# Nanobody substitutions against a bacterial cupin domain-containing protein

Target, a cupin domain-containing protein from bacteria: MKYTHLNQQPTTKVSHNSAIDKQTMISSGQIDNLVYFSKACFPPGEIAAGHTHHDMTEVFFIDSGNGEFAINKQIIELTAGSCITIEPGDWHELRNTGDKPLKVTYFGLLTPVNC

Starting nanobody, numbered sequentially along the chain: QVQLVETGGGLVQAGGSLRLSCAASGNISSDYAMGWFRQAPGKQRELVAAIYSEKAKLYADSVKGRFTISRDNTKGSVYLQMNSLKPEDTAVYYCAADGDGHIYGSPDYWGRGTQVTVSS

Co-folded model of the target and the binder:
């Protein structure tokens, strides 16, 4: 059995945008194939710049706020309760388009594809 | 700022072994993913191995069973033990690091590379 609490986790920054705080509740090596289980807080107008990864599947759950997920050639509007799965190879960019903090819980699963 | 410096490259006969080391200058937390890429002449850079933790590692199919990635969190160093080397392993090998775990995408930092040459 493992127990952690969000308020006990150190706040770090998203490496591609230091305005976005993150807290990792489960680090890699704790659960097989789980790379991280984290919460991030996007201030209004902030963006995690678009990128692609081929080694993992990510799941994002919107805790609160409003935003957009640009995924390949689609834009998905986000509200609290939205749940998005990003598969290996999906280009994706998460945007806080609202006036309030966009809070997300997300995790990555190691899912390599042969290229 | 983090700078990555690879060492341990060189010339080796087929069937031989080399160990690459990558030292980070600056603060790299244990939360960083680290990895090795390689680029042969006329080819695209490809992932060789990534380490997210000692229990979370990724290897290219062409090196599975022959190469082992490891790291020393106290030194912020990552290593690649390369056994049973083949001429097709000849390439410049690059160390990379990423603070969000997205090593096989757009890593935050790249090293300058070290040449590995495997003679037949």
């Amino acid at each position: 059995m493992k127990y952690t609490h969000l308020n006990q986790q150190p706040t770090t920054k998203v490496s591609h945008n230091s305005a976005i705080d993150k807290q990792t509740m489960i680090s890699s090596g704790q659960i097989d194939n789980l790379v991280y289980f984290s919460k991030a807080c996007f201030p209004p107008g902030e963006i995690a710049a678009g990128h692609t990864h081929h080694d993992m599947t990510e799941v994002f759950f919107i805790d609160s706020g409003n935003g957009e997920f640009a995924i390949n050639k689609q834009i998905i509007e986000l509200t609290a309760g939205s749940c998005i799965t990003i598969e290996p190879g999906d280009w994706h960019e998460l945007r806080n388009t609202g006036d309030k903090p966009l809070k997300v819980t997300y995790f990555g699963l190691l899912t390599p594809v042969n290229c | 700022q983090v700078q990555l410096v690879e060492t341990g490259g060189g010339l080796v006969q087929a069937g031989g072994s080399l160990r690459l080391s990558c030292a980070a200058s600056g603060n790299i937390s244990s939360d960083y993913a680290m990895g090795w890429f390689r680029q042969a002449p006329g080819k695209q850079r490809e992932l060789v191995a990534a380490i997210y933790s000692e229990k979370a590692k990724l290897y290219a199919d062409s090196v599975k069973g022959r190469f082992t990635i490891s790291r020393d969190n106290t030194k912020g160093s990552v290593y690649l033990q390369m056994n049973s080397l083949k001429p097709e392993d000849t390439a410049v090998y690059y160390c990379a690091a990423d603070g969000d775990g997205h090593i096989y995408g757009s890593p935050d930092y790249w090293g300058r590379g070290t040449q590995v040459t495997v003679s037949s």

All structures and binding effects here were computed rather than measured, and they may be mistaken.

## G101Y and Y104E

The first mutant changed two CDR3 residues whose original contacts were unknown, since the starting nanobody could not be placed reliably on the target. Predicted affinity increased, and this became the best design so far.

Y101 lay against target S28, V35 and Y36. E104 rested along target H53, H54 and D55, hydrogen bonding to the side chain and backbone of H54 despite the like charge on D55. An aromatic ring and a hydrogen bond acceptor plausibly anchored the loop, though their shares could not be separated.

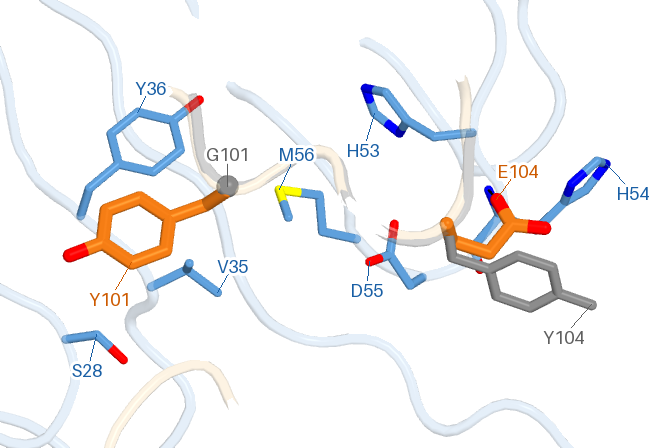
G101Y and Y104E beside target S28, V35, Y36 and H53 to M56, with old side chains gray, new ones orange and target residues blue. These views use one predicted model apiece and draw its polar contacts as dashes; only those that persist from model to model count as bonds in the text.

## L58N and E104R

Binder L58, in CDR2, touched target L110, while E104 held its hydrogen bonds to target H54. With both replaced, the predicted effect was strongly negative.

No dependable binding pose emerged. Asparagine is a poor partner for a leucine, and arginine cannot accept hydrogen bonds as glutamate does, so either could have been responsible.

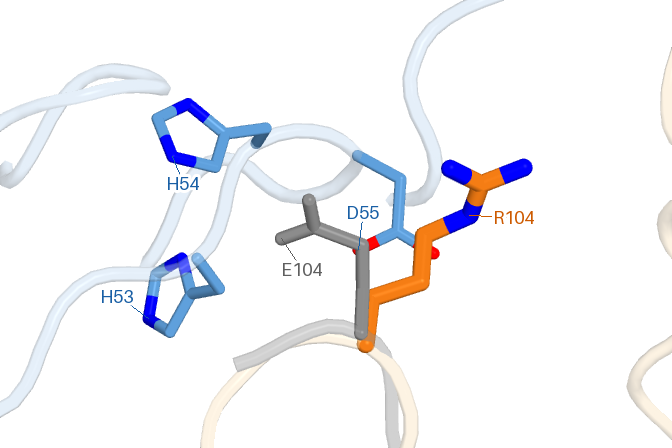
E104R with target H53, H54 and D55.

## A56L and K57T

These CDR2 residues made only glancing contact, A56 with target S28 and K57 with target L110. The mutant ranked much higher, and both substitutions were carried forward.

L56 reached target N33, V35 and L110, whereas T57 still just grazed L110. The backbone of binder Y52 gained a hydrogen bond to target S28, and binder D61 left target N114. Leucine filling a largely hydrophobic patch is the likeliest explanation, although it was not tested alone.

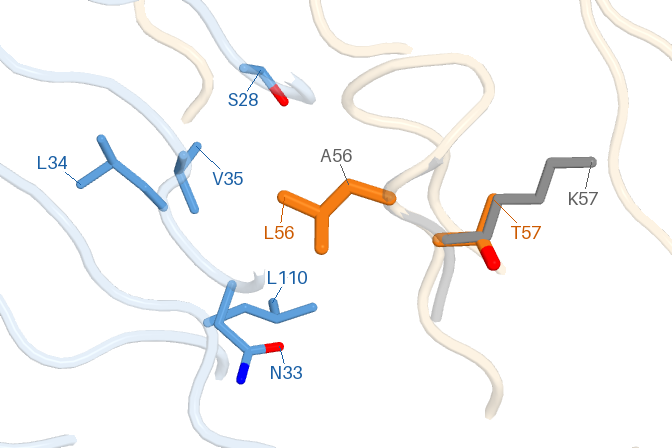
A56L and K57T near target S28, N33, L34, V35 and L110.

## D98A and Y101F

In CDR3, D98 brushed target S15, and Y101 sat against target S28, V35 and Y36. Predicted binding was improved, making this the best design so far.

A98 had no persistent contact, and F101 kept the tyrosine's partners. CDR2 shifted: binder K55 met target G29, L58 settled against target L110, and S53 bonded to the target S28 backbone, replacing earlier hydrogen bonds from Y52 and S53. Shedding a little-used charge or an unneeded hydroxyl may have helped.

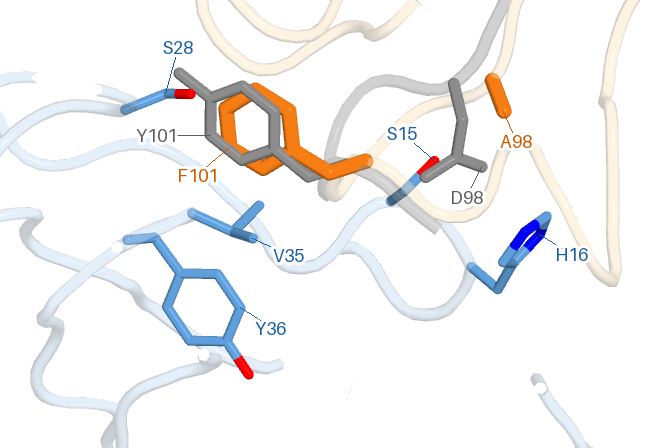
D98A and Y101F with target S15, H16, S28, V35 and Y36.

## F101G and E104Y

This mutant restored the starting residues in place of F101, which covered target S28, V35 and Y36, and E104, which lay along target H53 to D55. Predicted affinity decreased sharply.

G101 only skimmed target V35, D55 and M56. Y104 touched target H54 and D55, but hydrogen bonded to H54 only from backbone to backbone. Binder D31, D100 and D108 also lost interactions with target K22, S15 and H16, respectively, suggesting that the replaced pair had steadied the wider interface.

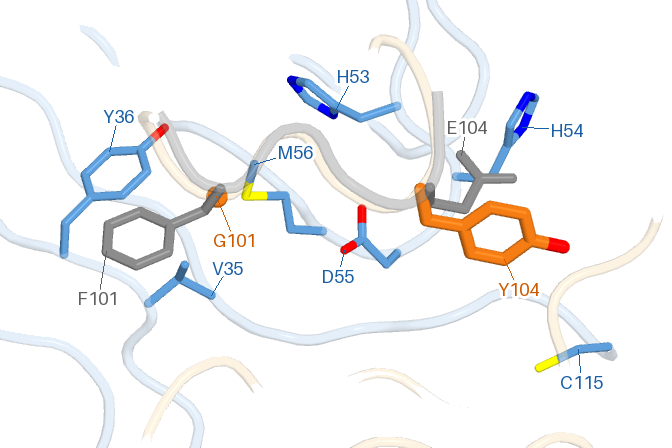
F101G and E104Y with target V35, Y36 and H53 to M56.

## Y52L and L58N

In CDR2, Y52 contacted target V35 and L110 and hydrogen bonded to target D55, while L58 lay against target L110 and P112. The pair of substitutions was expected to reduce affinity greatly.

The complex could no longer be modelled with confidence. Leucine lacks tyrosine's reach and hydroxyl, and asparagine puts a polar group on a greasy surface. Both mutants with L58N had lost their pose, but each carried a second change.

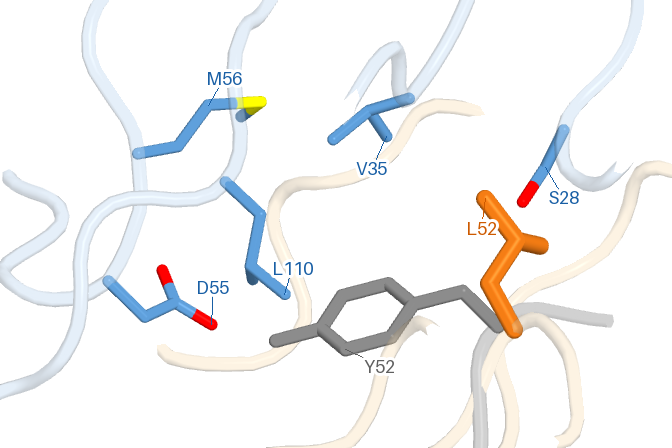
Y52L with target S28, V35, D55, M56 and L110.

## Y32F and G105F

Binder Y32, in CDR1, had no lasting target contact, and G105, in CDR3, lightly touched target T52 and H53. The mutant ranked far below the best design so far.

Its placement on the target was uncertain. A phenyl ring may not fit where glycine approached the target, or the Y32 hydroxyl may have supported the nanobody's own loops.

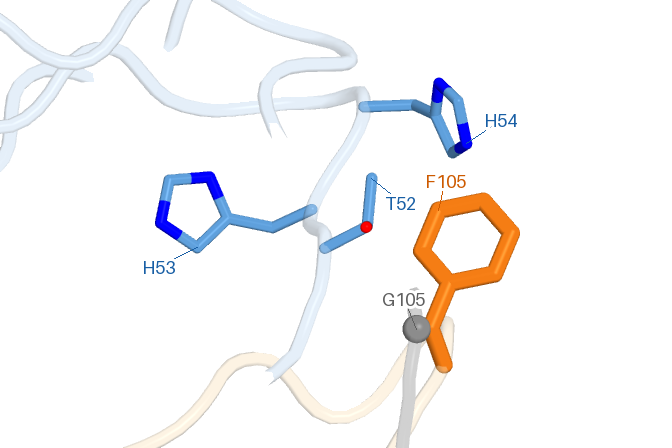
G105F near target T52, H53 and H54.

## D100N and F101Y

Binder D100 formed a salt bridge with target K22 and lay against target S15, bonding to its backbone. F101 rested on target S28, V35 and Y36. Predicted binding was greatly reduced.

N100 stayed beside S15 but lost the backbone bond, and it offered K22 only a neutral hydrogen bond. Y101 kept the same partners as phenylalanine. Since tyrosine had served in earlier leading designs, the missing charge is the stronger suspect, though the hydroxyl may have cost something too.

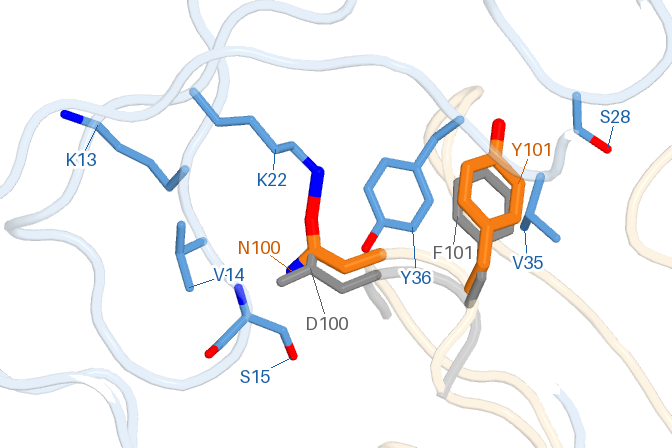
D100N and F101Y with target S15, K22, S28, V35 and Y36.

## D31S and D108S

Binder D31, in CDR1, also made a salt bridge with target K22, and D108, in CDR3, hydrogen bonded to target H16. Exchanging both for serine had a large negative predicted effect.

S31 scarcely reached K22, and S108 made no stable contact. Binder S53 and K55 also lost interactions with target S28 and G29. Serine was probably too short, as well as uncharged, to stand in for these carboxylates.

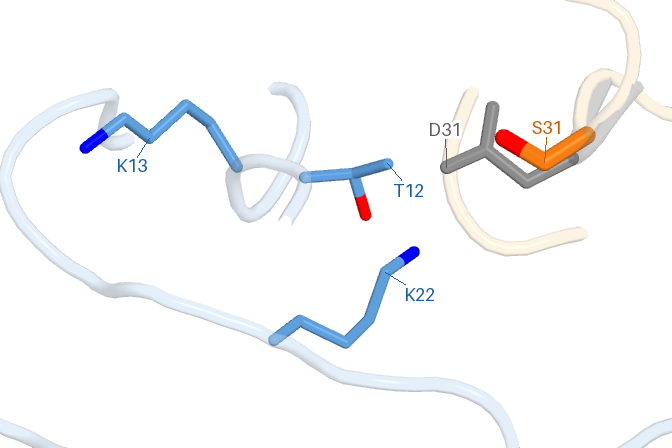
D31S with target T12, K13 and K22.

## Y52H and D100M

Binder Y52 spanned target V35, L110 and D55, while D100 engaged target S15 and K22. Predicted affinity fell steeply with these substitutions.

No reliable pose was found. Histidine is shorter and more polar than tyrosine, and methionine cannot form a salt bridge, so both ends of the interface may have suffered.

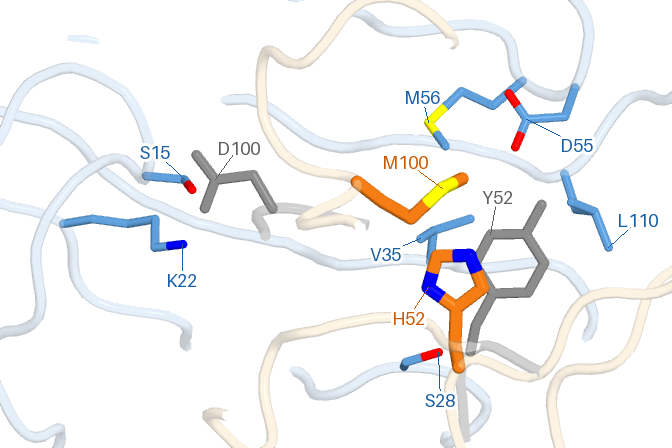
Y52H and D100M, laid onto the earlier design's pose, with target S15, K22, V35, D55 and L110.

## D100W and E104H

Both CDR3 acids were replaced: D100, the partner of target S15 and K22, and E104, the partner of target H54. This mutant ranked much lower.

The prediction did not settle on a trustworthy complex. Tryptophan brings bulk to a small polar site and histidine lacks glutamate's negative charge, which together could have deprived the loop of its polar anchors.

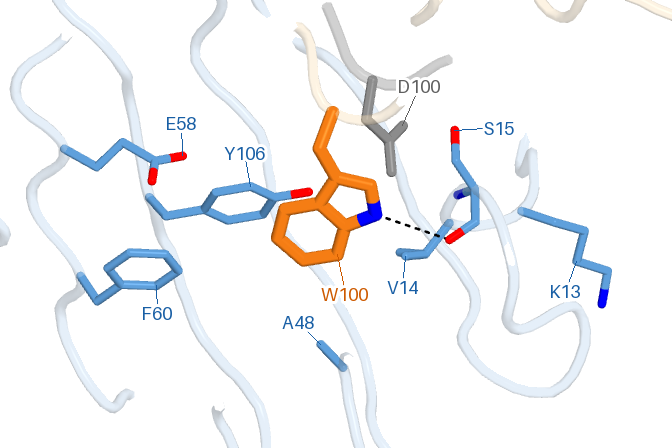
D100W with target residues including K13, V14 and S15.

## D31S and G99S

Binder D31 was paired with target K22, and G99, in CDR3, just met target S15. The substitutions were expected to reduce affinity substantially.

S31 had no regular contact, and S99 only grazed target S15 and K22. Binder D100 lost its bond to the S15 backbone, though binder H102 gained contact with target Y36. The lost salt bridge probably mattered, and a side chain at 99 may have disturbed the neighboring aspartate.

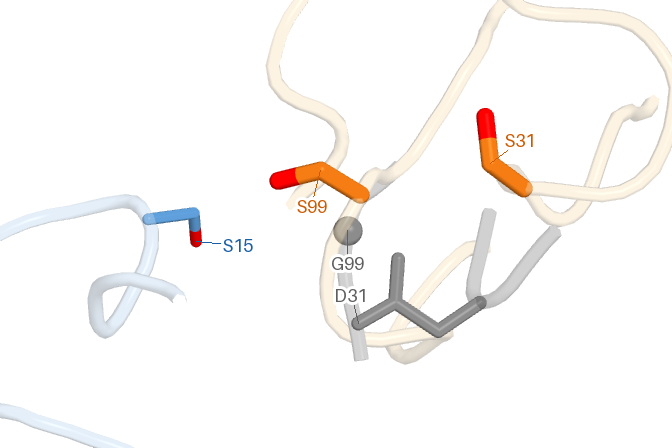
D31S and G99S near target S15, with the old binder laid onto the new pose.

## D31E and I103W

This mutant lengthened D31, the salt bridge partner of target K22, and enlarged CDR3 residue I103, which was marginally in contact with target D55. Predicted affinity decreased considerably.

E31 kept the salt bridge and added hydrogen bonds to target T12 and T24, while W103 remained peripheral. Binder L58 lost contact with target L110, but otherwise the contacts do little to explain so large a drop.

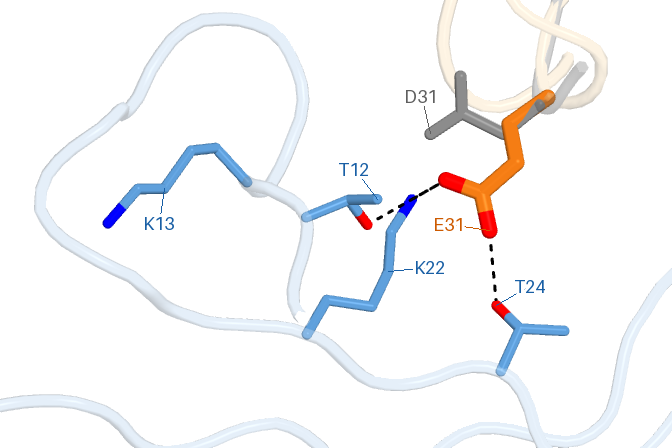
D31E with target T12, K13, K22 and T24.

## L56M and G99L

Binder L56 occupied the patch formed by target N33, V35 and L110, and G99 sat at the edge of target S15. The predicted effect was markedly negative.

M56 kept that patch and added target L34, while L99 brushed target K13, S15 and K22. The salt bridge between binder D31 and K22 disappeared. Leucine may have crowded this polar corner, or flexible methionine may have fitted less snugly.

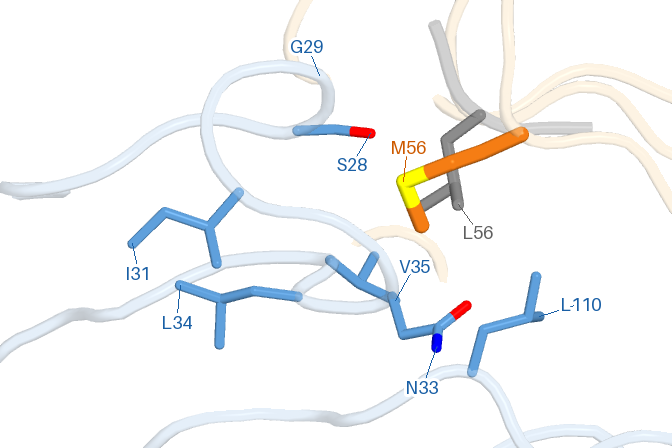
L56M with target N33, L34, V35 and L110.

## G105A and D108G

Binder G105 lay just within reach of target T52 and H53, and D108 hydrogen bonded to target H16. Predicted binding was reduced, though less severely than in the other rejected mutants so far.

A105 sat against H53, while G108 made no consistent contact. There appeared to be room for a methyl group at 105, so losing the H16 bond is a plausible cause.

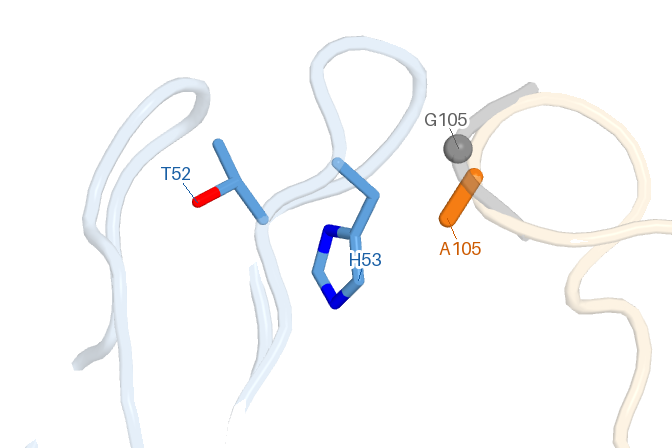
G105A beside target T52 and H53.

## S53G and D108Y

In CDR2, S53 touched target S28 and hydrogen bonded to its backbone, while D108 bonded to target H16. Together the substitutions ranked far lower.

G53 kept only faint contact with S28, and binder F101 lost that residue too. Y108 bonded to the target S15 backbone instead of H16. That new bond apparently could not make up for the original polar contacts.

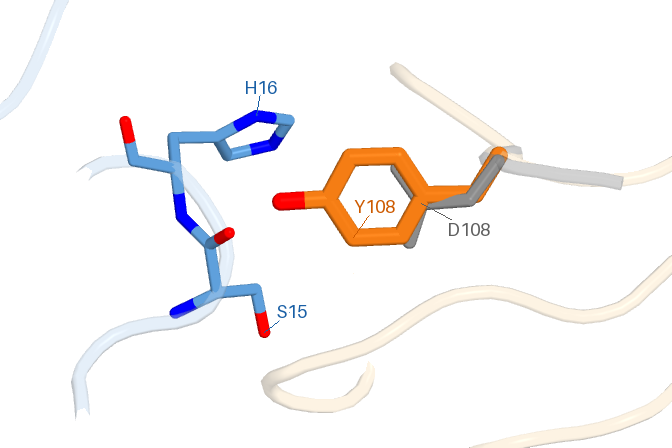
D108Y with target S15 and H16.

## L56F and L58R

Binder L56 contacted target N33, V35 and L110, and L58 contacted target L110 and P112. Replacing both leucines brought a large decrease in predicted affinity.

F56 spread onto target D32 and L34, and R58 extended to target T111 and V113, bonding to the T111 backbone. However, binder Y52, S53 and K55 lost interactions with target V35, S28 and G29, respectively. The larger side chains may have gained their contacts by displacing the rest of CDR2.

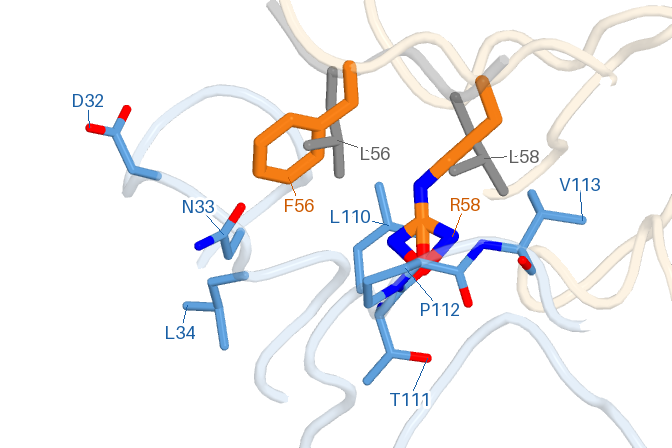
L56F and L58R with target D32 to L34 and L110 to V113.

## L58F and F101M

Binder L58 rested against target L110 and P112, and F101 against target S28, V35 and Y36. The mutant was expected to have much lower affinity.

F58 exchanged P112 for target D55, and M101 kept V35 and Y36 but lost S28. New hydrogen bonds from binder H102 to target E58 and from the binder S106 backbone to target H16 did not compensate. Both positions stayed hydrophobic, which suggests that shape mattered too.

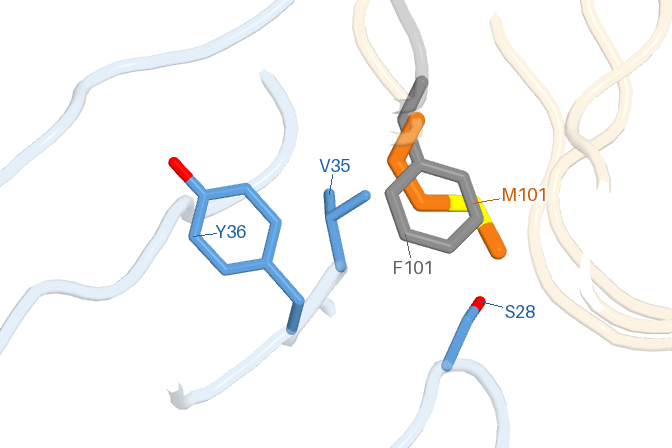
F101M with target S28, V35 and Y36.

## G99A and F101G

Binder G99 made slight contact with target S15, while F101 covered target S28, V35 and Y36. Predicted binding dropped heavily.

A99 still only skimmed S15, and G101 made weak contact with target V35, D55 and M56. As in the earlier F101G mutant, binder D31 lost its salt bridge to target K22. The missing ring is the likely common cause, although alanine may have contributed.

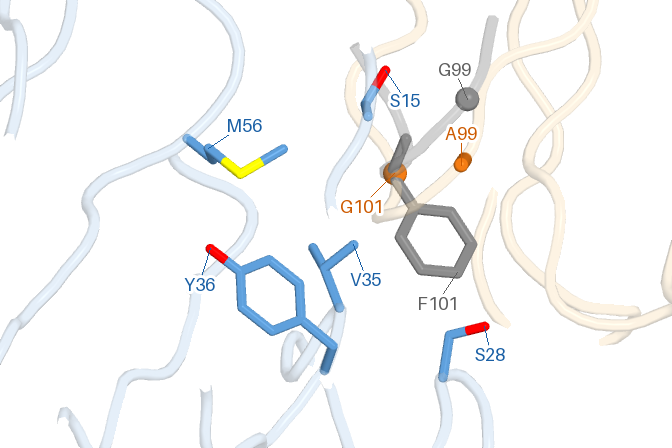
G99A and F101G with target S15, S28, V35, Y36 and M56.

## The best design and what the target favors

The best design overall was the one reached with D98A and Y101F. It carried A56L, K57T, D98A, G101F and Y104E relative to the start, ranked far higher, and had a confidently predicted interface.

Final sequence: QVQLVETGGGLVQAGGSLRLSCAASGNISSDYAMGWFRQAPGKQRELVAAIYSEKLTLYADSVKGRFTISRDNTKGSVYLQMNSLKPEDTAVYYCAAAGDFHIEGSPDYWGRGTQVTVSS

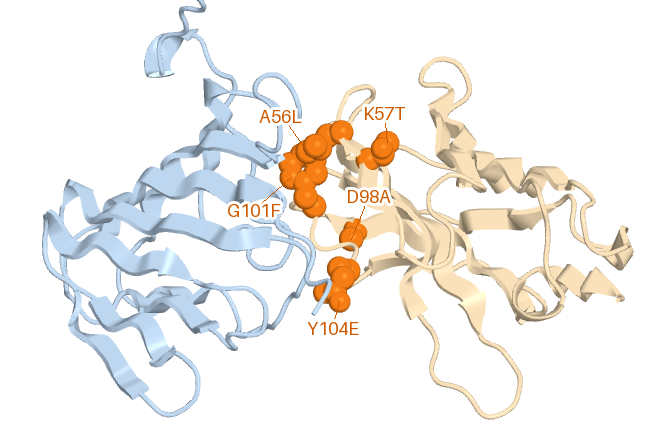
The whole final complex, with the target pale blue, the binder pale orange and side chains that differ from the start as orange spheres.

The predictions favor a hydrophobic center around target V35, Y36, L110 and P112. On the binder, that means an aromatic ring at 101, leucines at 56 and 58, and a tyrosine at 52 that also hydrogen bonds to target D55. A serine at binder 53 adds a bond to the target S28 backbone.

Around that center, the predictions favor acidic binder residues: aspartates at 31 and 100 for target K22, glutamate at 104 for target H54, and aspartate at 108 for target H16.

They disfavor neutralizing those acids, removing the ring at 101, making the leucines bulkier or polar, and replacing the glycines at 99 and 105. Extra contacts often came at the expense of existing ones. Because every mutant carried two substitutions, each preference at a single position remains an inference.